Designing a minibinder for a Bacillaceae DUF2507 domain-containing protein

This site mixes nonpolar side chains with hydroxyls, amides and positive charges, spread over loops, helices and strands. A 90-residue helical binder must cover the greasy parts without leaving polar groups short of partners.

Target: MVRVALNYAIMIEQVKQKGYKESEIINALKTQDMEFFEECGNGLPNWETLHSYYVKNEEAVRSLIAGDYEITFLTKGTLKRLLHIKYGLTEGKDFEDKGEVLVNLTLKKSKFSSLSSVLAKNWSIIIVKEDSVHVTFNIELAIKSGKR

Starting binder: MSLQEKEEAIKKAFSELVDIFKQNPELLTEENYRKLVKEKIKSHVPVSSKLFLSKLESWGAIFIENFEDDPDLAVPSFGYNIFELYLELN

All structures and effects on binding here are computed, not measured. Each trial makes replacements in the parent, the best binder so far, and is compared with it.

Trial 1. True or false: E65→L with E84→Y would favor binding. Prediction: False; binding is strongly disfavored. Binder E65, in helix 3, has no steady contact, while E84, in helix 4, forms a salt bridge with target R81. Tyrosine cannot supply that charge, a plausible cost, but the variant has no reliable pose and neither replacement is tested alone here.

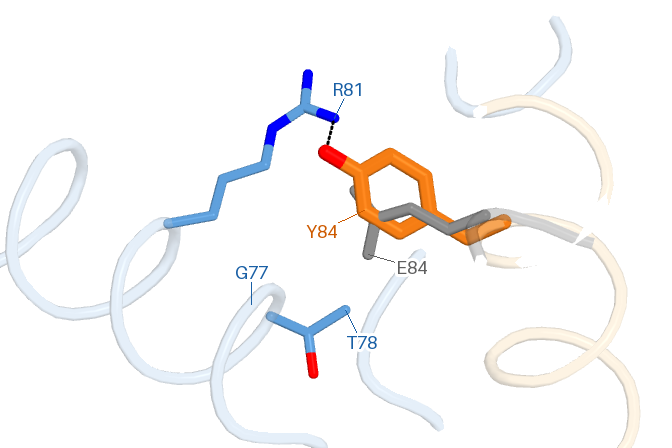
E84→Y near target G77, T78 and R81, with the old side chain gray, the new one orange and target residues blue. Throughout, dashed lines are the polar contacts of just the one model drawn; some don't hold up in repeat predictions, and the text doesn't count them.

Trial 2. Is S77→K a gain, a loss or neutral for binding? Prediction: A large loss. The serine in helix 4 rests against target T72 and hydrogen-bonds to it. No convincing complex emerges with lysine, whose long, charged side chain may not fit there.

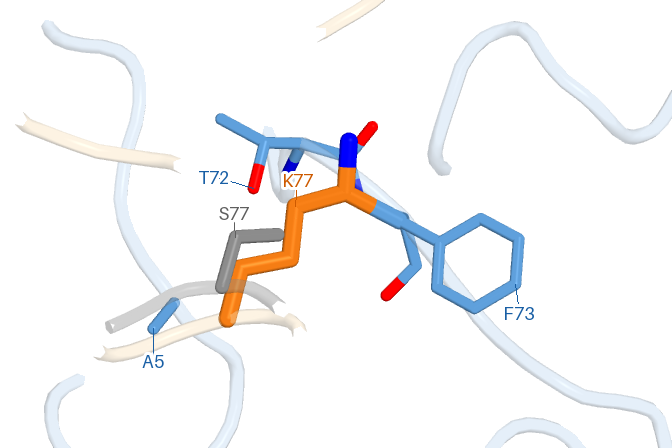
S77→K near target A5, T72 and F73.

Trial 3. How do E30→Q and S77→Y alter recognition of the target? Prediction: Recognition worsens greatly. Binder E30, in helix 2, only grazes target G146. A bulky ring replacing the serine beside target T72 is the likelier problem, although the pairing and an uncertain pose leave that unproven.

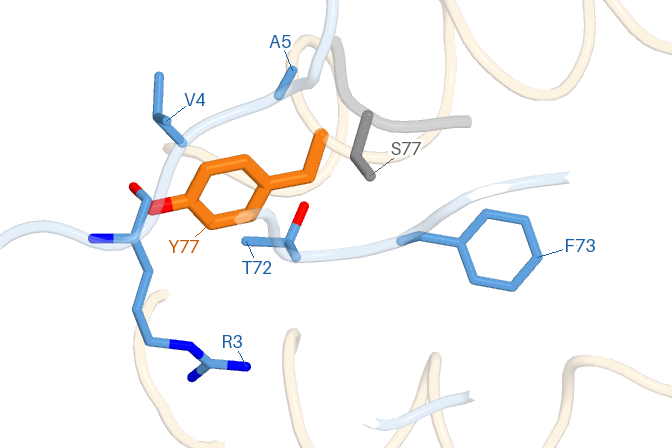
S77→Y near target R3, V4, A5, T72 and F73.

Trial 4. Is E7→D harmful or helpful to the complex? Prediction: Very harmful. The glutamate in helix 1 lies against target P45, and the variant finds no dependable pose. Aspartate is one methylene shorter, so it probably offers the proline less nonpolar surface.

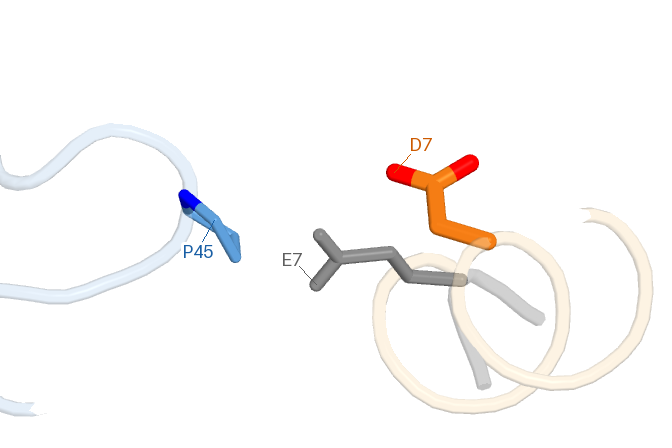
E7→D near target P45, with the variant laid onto the parent's pose.

Trial 5. True or false: E30→F with D69→E would favor binding. Prediction: False; binding is about the same. Binder F30 settles against target K147 and R148, and E69 in helix 3 preserves the salt bridge to target R3. Binder I64 and E68 also engage R148, yet the added contacts bring no clear benefit. The parent stays.

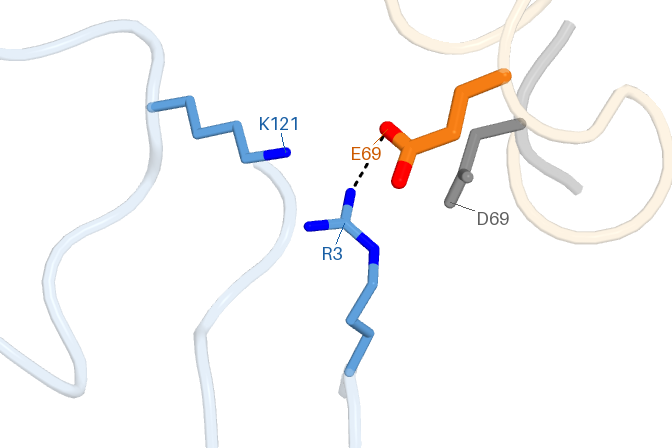
D69→E near target R3 and K121.

Trial 6. Does F78→Y count as gain, loss or neutral? Prediction: Neutral. Either ring at this helix 4 position presses against target F73, so the extra hydroxyl seems tolerated but unrewarded. Phenylalanine is retained.

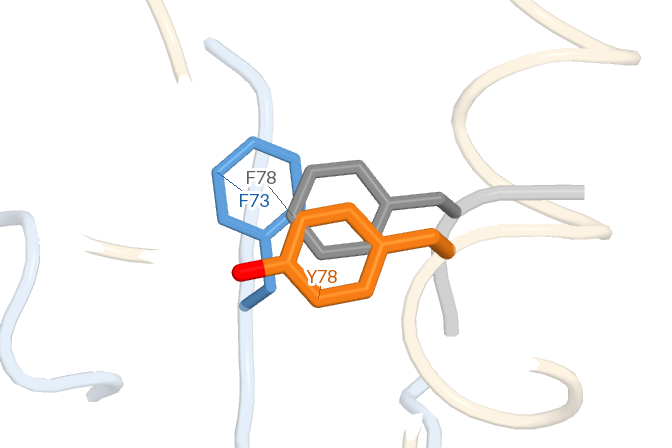
F78→Y beside target F73.

Trial 7. What does E7→V do to recognition? Prediction: Recognition improves greatly. Valine keeps the contact with target P45, binder Y80 now joins it there, and binder L73 reaches target T72. An uncharged, nonpolar side chain probably suits the proline ring better than either acid. This variant becomes the parent.

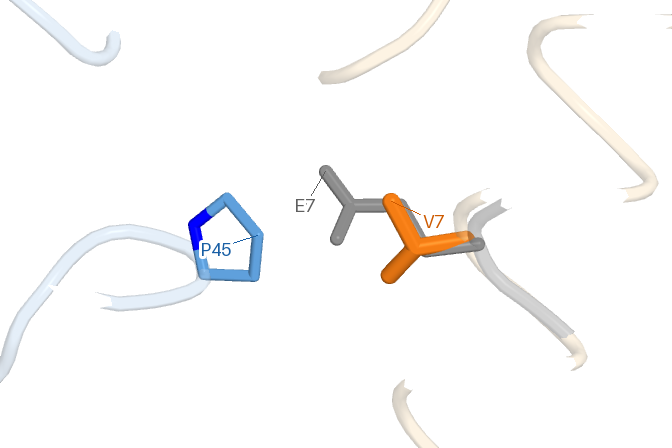
E7→V beside target P45.

Trial 8. Do A61→S and S77→A help or harm the complex? Prediction: They harm it greatly. Position 61, in helix 3, has no steady contact before or after. Alanine at 77 gives up the hydrogen bond to target T72 and merely brushes the surface, while binder Y80 leaves target P45. The missing hydroxyl is the likely cause, though it is not isolated.

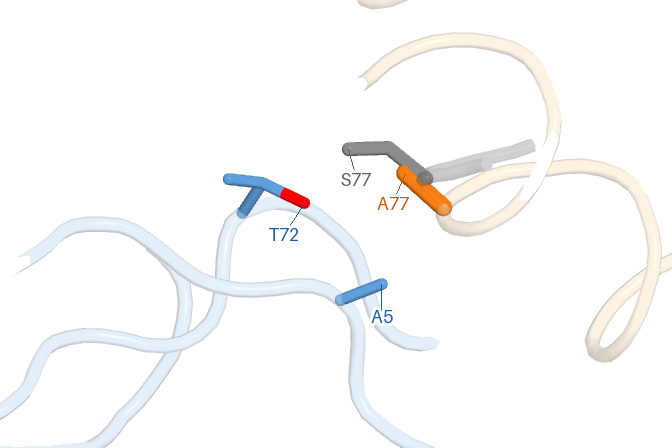
S77→A near target A5 and T72.

Trial 9. True or false: L3→K with I62→P would favor binding. Prediction: True. In helix 1, binder K3 reaches target P45, which leucine did not steadily touch, perhaps using its hydrocarbon stem. In helix 3, binder P62 keeps isoleucine's contact with target F73 but not with N122, and binder N66 takes over from L73 against target T72. The credit cannot be divided, and both replacements are carried forward.

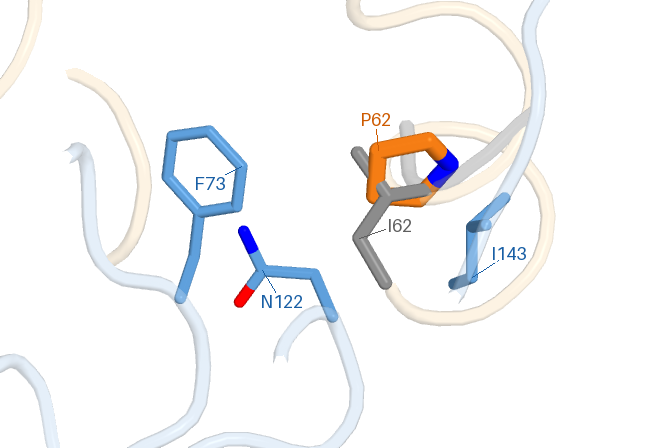
I62→P near target F73, N122 and I143.

Trial 10. Gain, loss or neutral: which describes E30→F alone? Prediction: Gain. Where glutamate skimmed target G146 and R148, phenylalanine lies against R148, and aromatic faces generally pair well with arginine. The backbone of binder L28 gains a hydrogen bond to R148, binder W59 meets target L141, and P62 reaches target N122. The contrast with trial 5 may reflect the different parent or the absence of D69→E. F30 joins the parent.

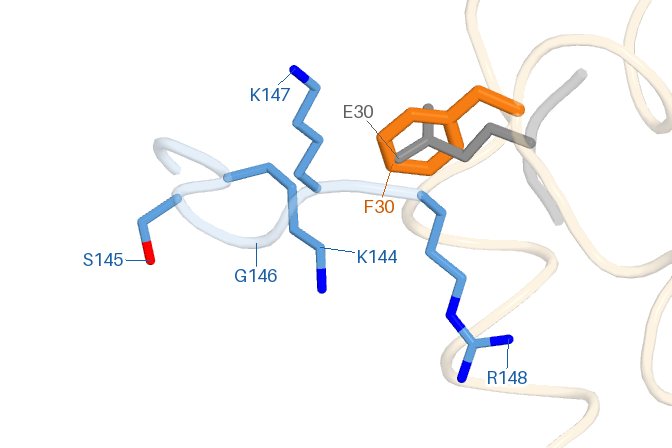
E30→F near target K144, S145, G146, K147 and R148.

Trial 11. How is recognition affected by F30→W with F78→A? Prediction: It becomes much worse. The parent's phenylalanines touch target R148 and F73, respectively, and the variant cannot be placed with confidence. Alanine removes a ring from the F73 patch and tryptophan may crowd R148; either could be responsible.

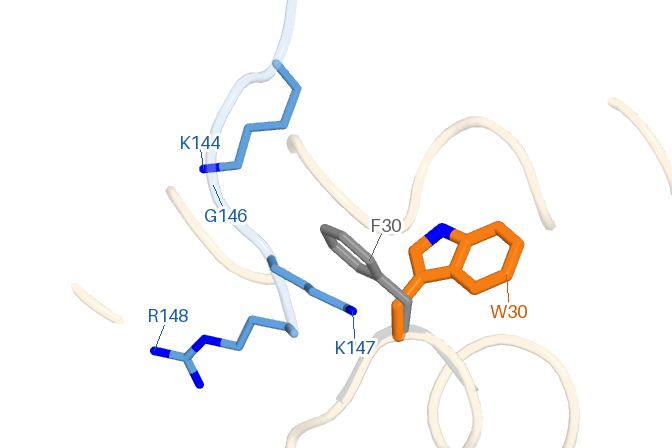
F30→W near target K144, G146, K147 and R148, with the variant laid onto the parent's pose.

Trial 12. Is E65→I helpful or harmful? Prediction: Strongly harmful. In this parent, binder E65 forms a salt bridge with target R3, whereas isoleucine makes no lasting contact. Binder N66 gains a hydrogen bond to R3, but L28 and F30 release target R148, and W59 leaves target L141. The acid appears to help seat this whole region.

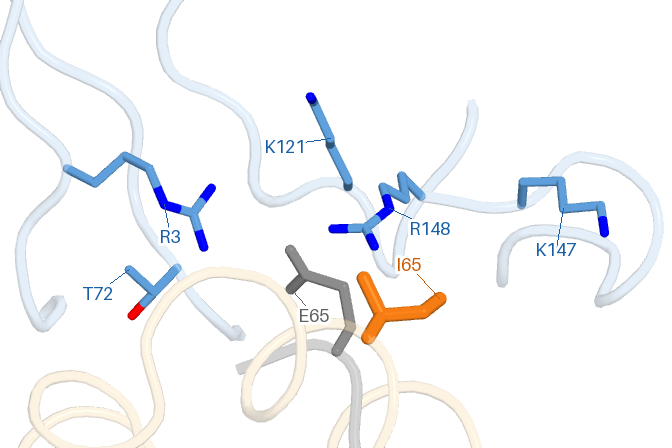
E65→I near target R3, T72, K121, K147 and R148.

Trial 13. True or false: F30→I with L73→F would favor binding. Prediction: False; binding is much less favorable. Binder I30 scarcely reaches target R148. In helix 4, leucine nestles against target R3 and T72, but the new phenylalanine only skims R3. Binder L28 and E65 also lose their polar links. Both positions may need a particular shape, though the effects are not separated.

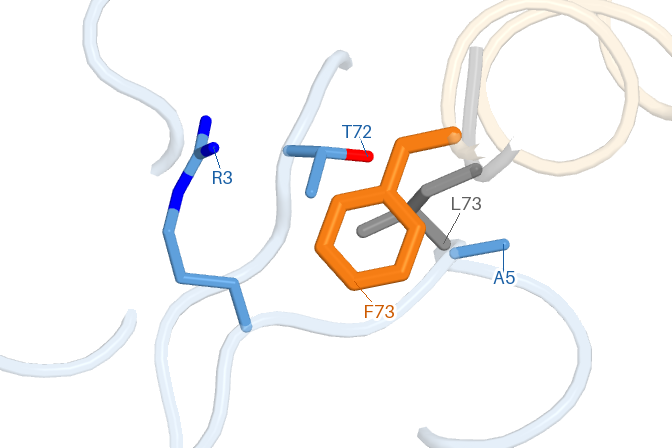
L73→F near target R3, A5 and T72.

Trial 14. Is T29→R with E65→Y a gain, a loss or neutral? Prediction: A large loss. Binder loop residue 29 loses its faint contact with target R148. Binder Y65 trades the salt bridge to target R3 for contact with R148, the pose shifts, and binder L28 and F30 disengage. This fits a need for an acid at 65, though a new arginine near a positive patch could also contribute.

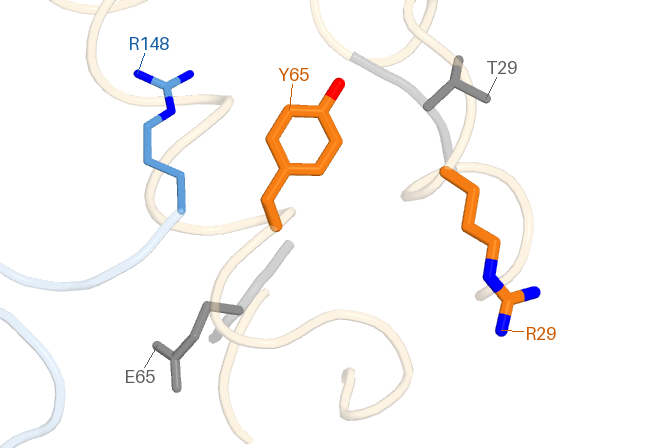
E65→Y and T29→R near target R148, with the old binder laid onto the new pose.

Trial 15. How do V7→I and S77→N change recognition? Prediction: Recognition deteriorates sharply. Binder I7 still touches target P45, while N77 hydrogen-bonds to target T72 and the backbone of A5. However, binder L28, I64 and E68 lose target R148. Either larger side chain might disturb the fit, and keeping the T72 bond is evidently not enough.

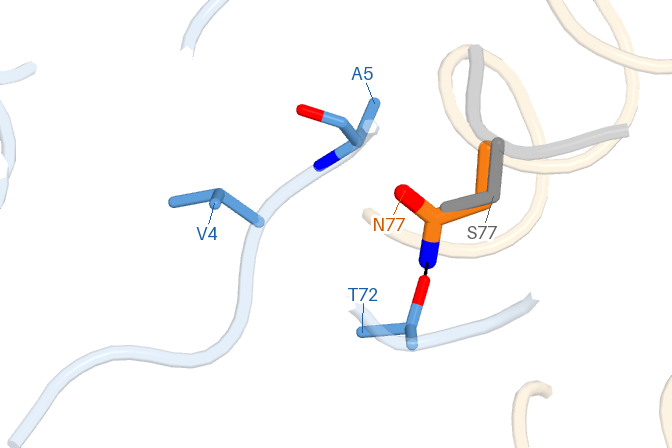
S77→N near target V4, A5 and T72.

Trial 16. Does D69→E alone harm or help the complex? Prediction: Neither; it is roughly neutral. Glutamate still touches target R3, but the salt bridges from binder positions 69 and 65 disappear, as does binder L28's bond to target R148. The contacts do not explain why this costs so little. The parent keeps D69.

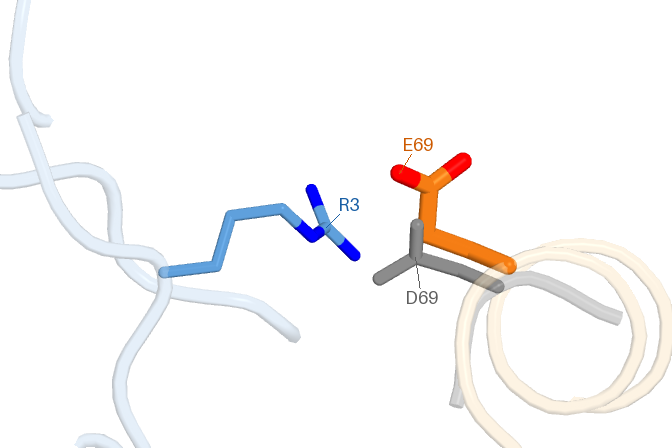
D69→E beside target R3.

The best design overall comes from trial 10 and carries L3→K, E7→V, E30→F and I62→P. It has a confidently modelled interface and is predicted to bind far better than the start.

Final binder: MSKQEKVEAIKKAFSELVDIFKQNPELLTFENYRKLVKEKIKSHVPVSSKLFLSKLESWGAPFIENFEDDPDLAVPSFGYNIFELYLELN

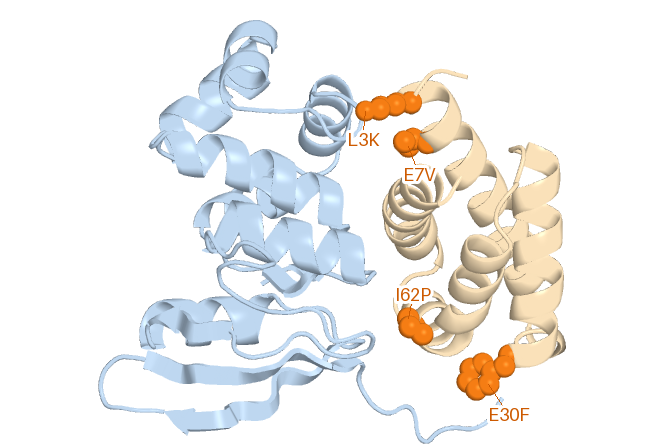
The final complex, with the target pale blue, the binder pale orange and side chains that differ from the start as orange spheres.

What does this target want? The predictions favor nonpolar cover for its proline and phenylalanine: binder V7 and Y80 on target P45, and binder W59, P62 and F78 on target F73, with tyrosine tolerated at 78. K3 and P62 are supported only as a pair. At target T72, they favor the small hydroxyl side chain of binder S77, with L73 and N66 alongside, while binder N81 hydrogen-bonds to the neighboring backbone and target T78.

Around the target's arginines, the modelled interface uses acids: binder E65 and D69 for R3, E68 for R148, and E84 for R81. Binder F30 adds an aromatic face against R148, and glutamate is tolerated at 69.

The predictions argue against acids at binder position 7, a hydrophobic substitute for E65, and lysine at 77. Other changes at 77, and removal of the ring at 78 or the charge at 84, also look risky, although those appear only in paired replacements.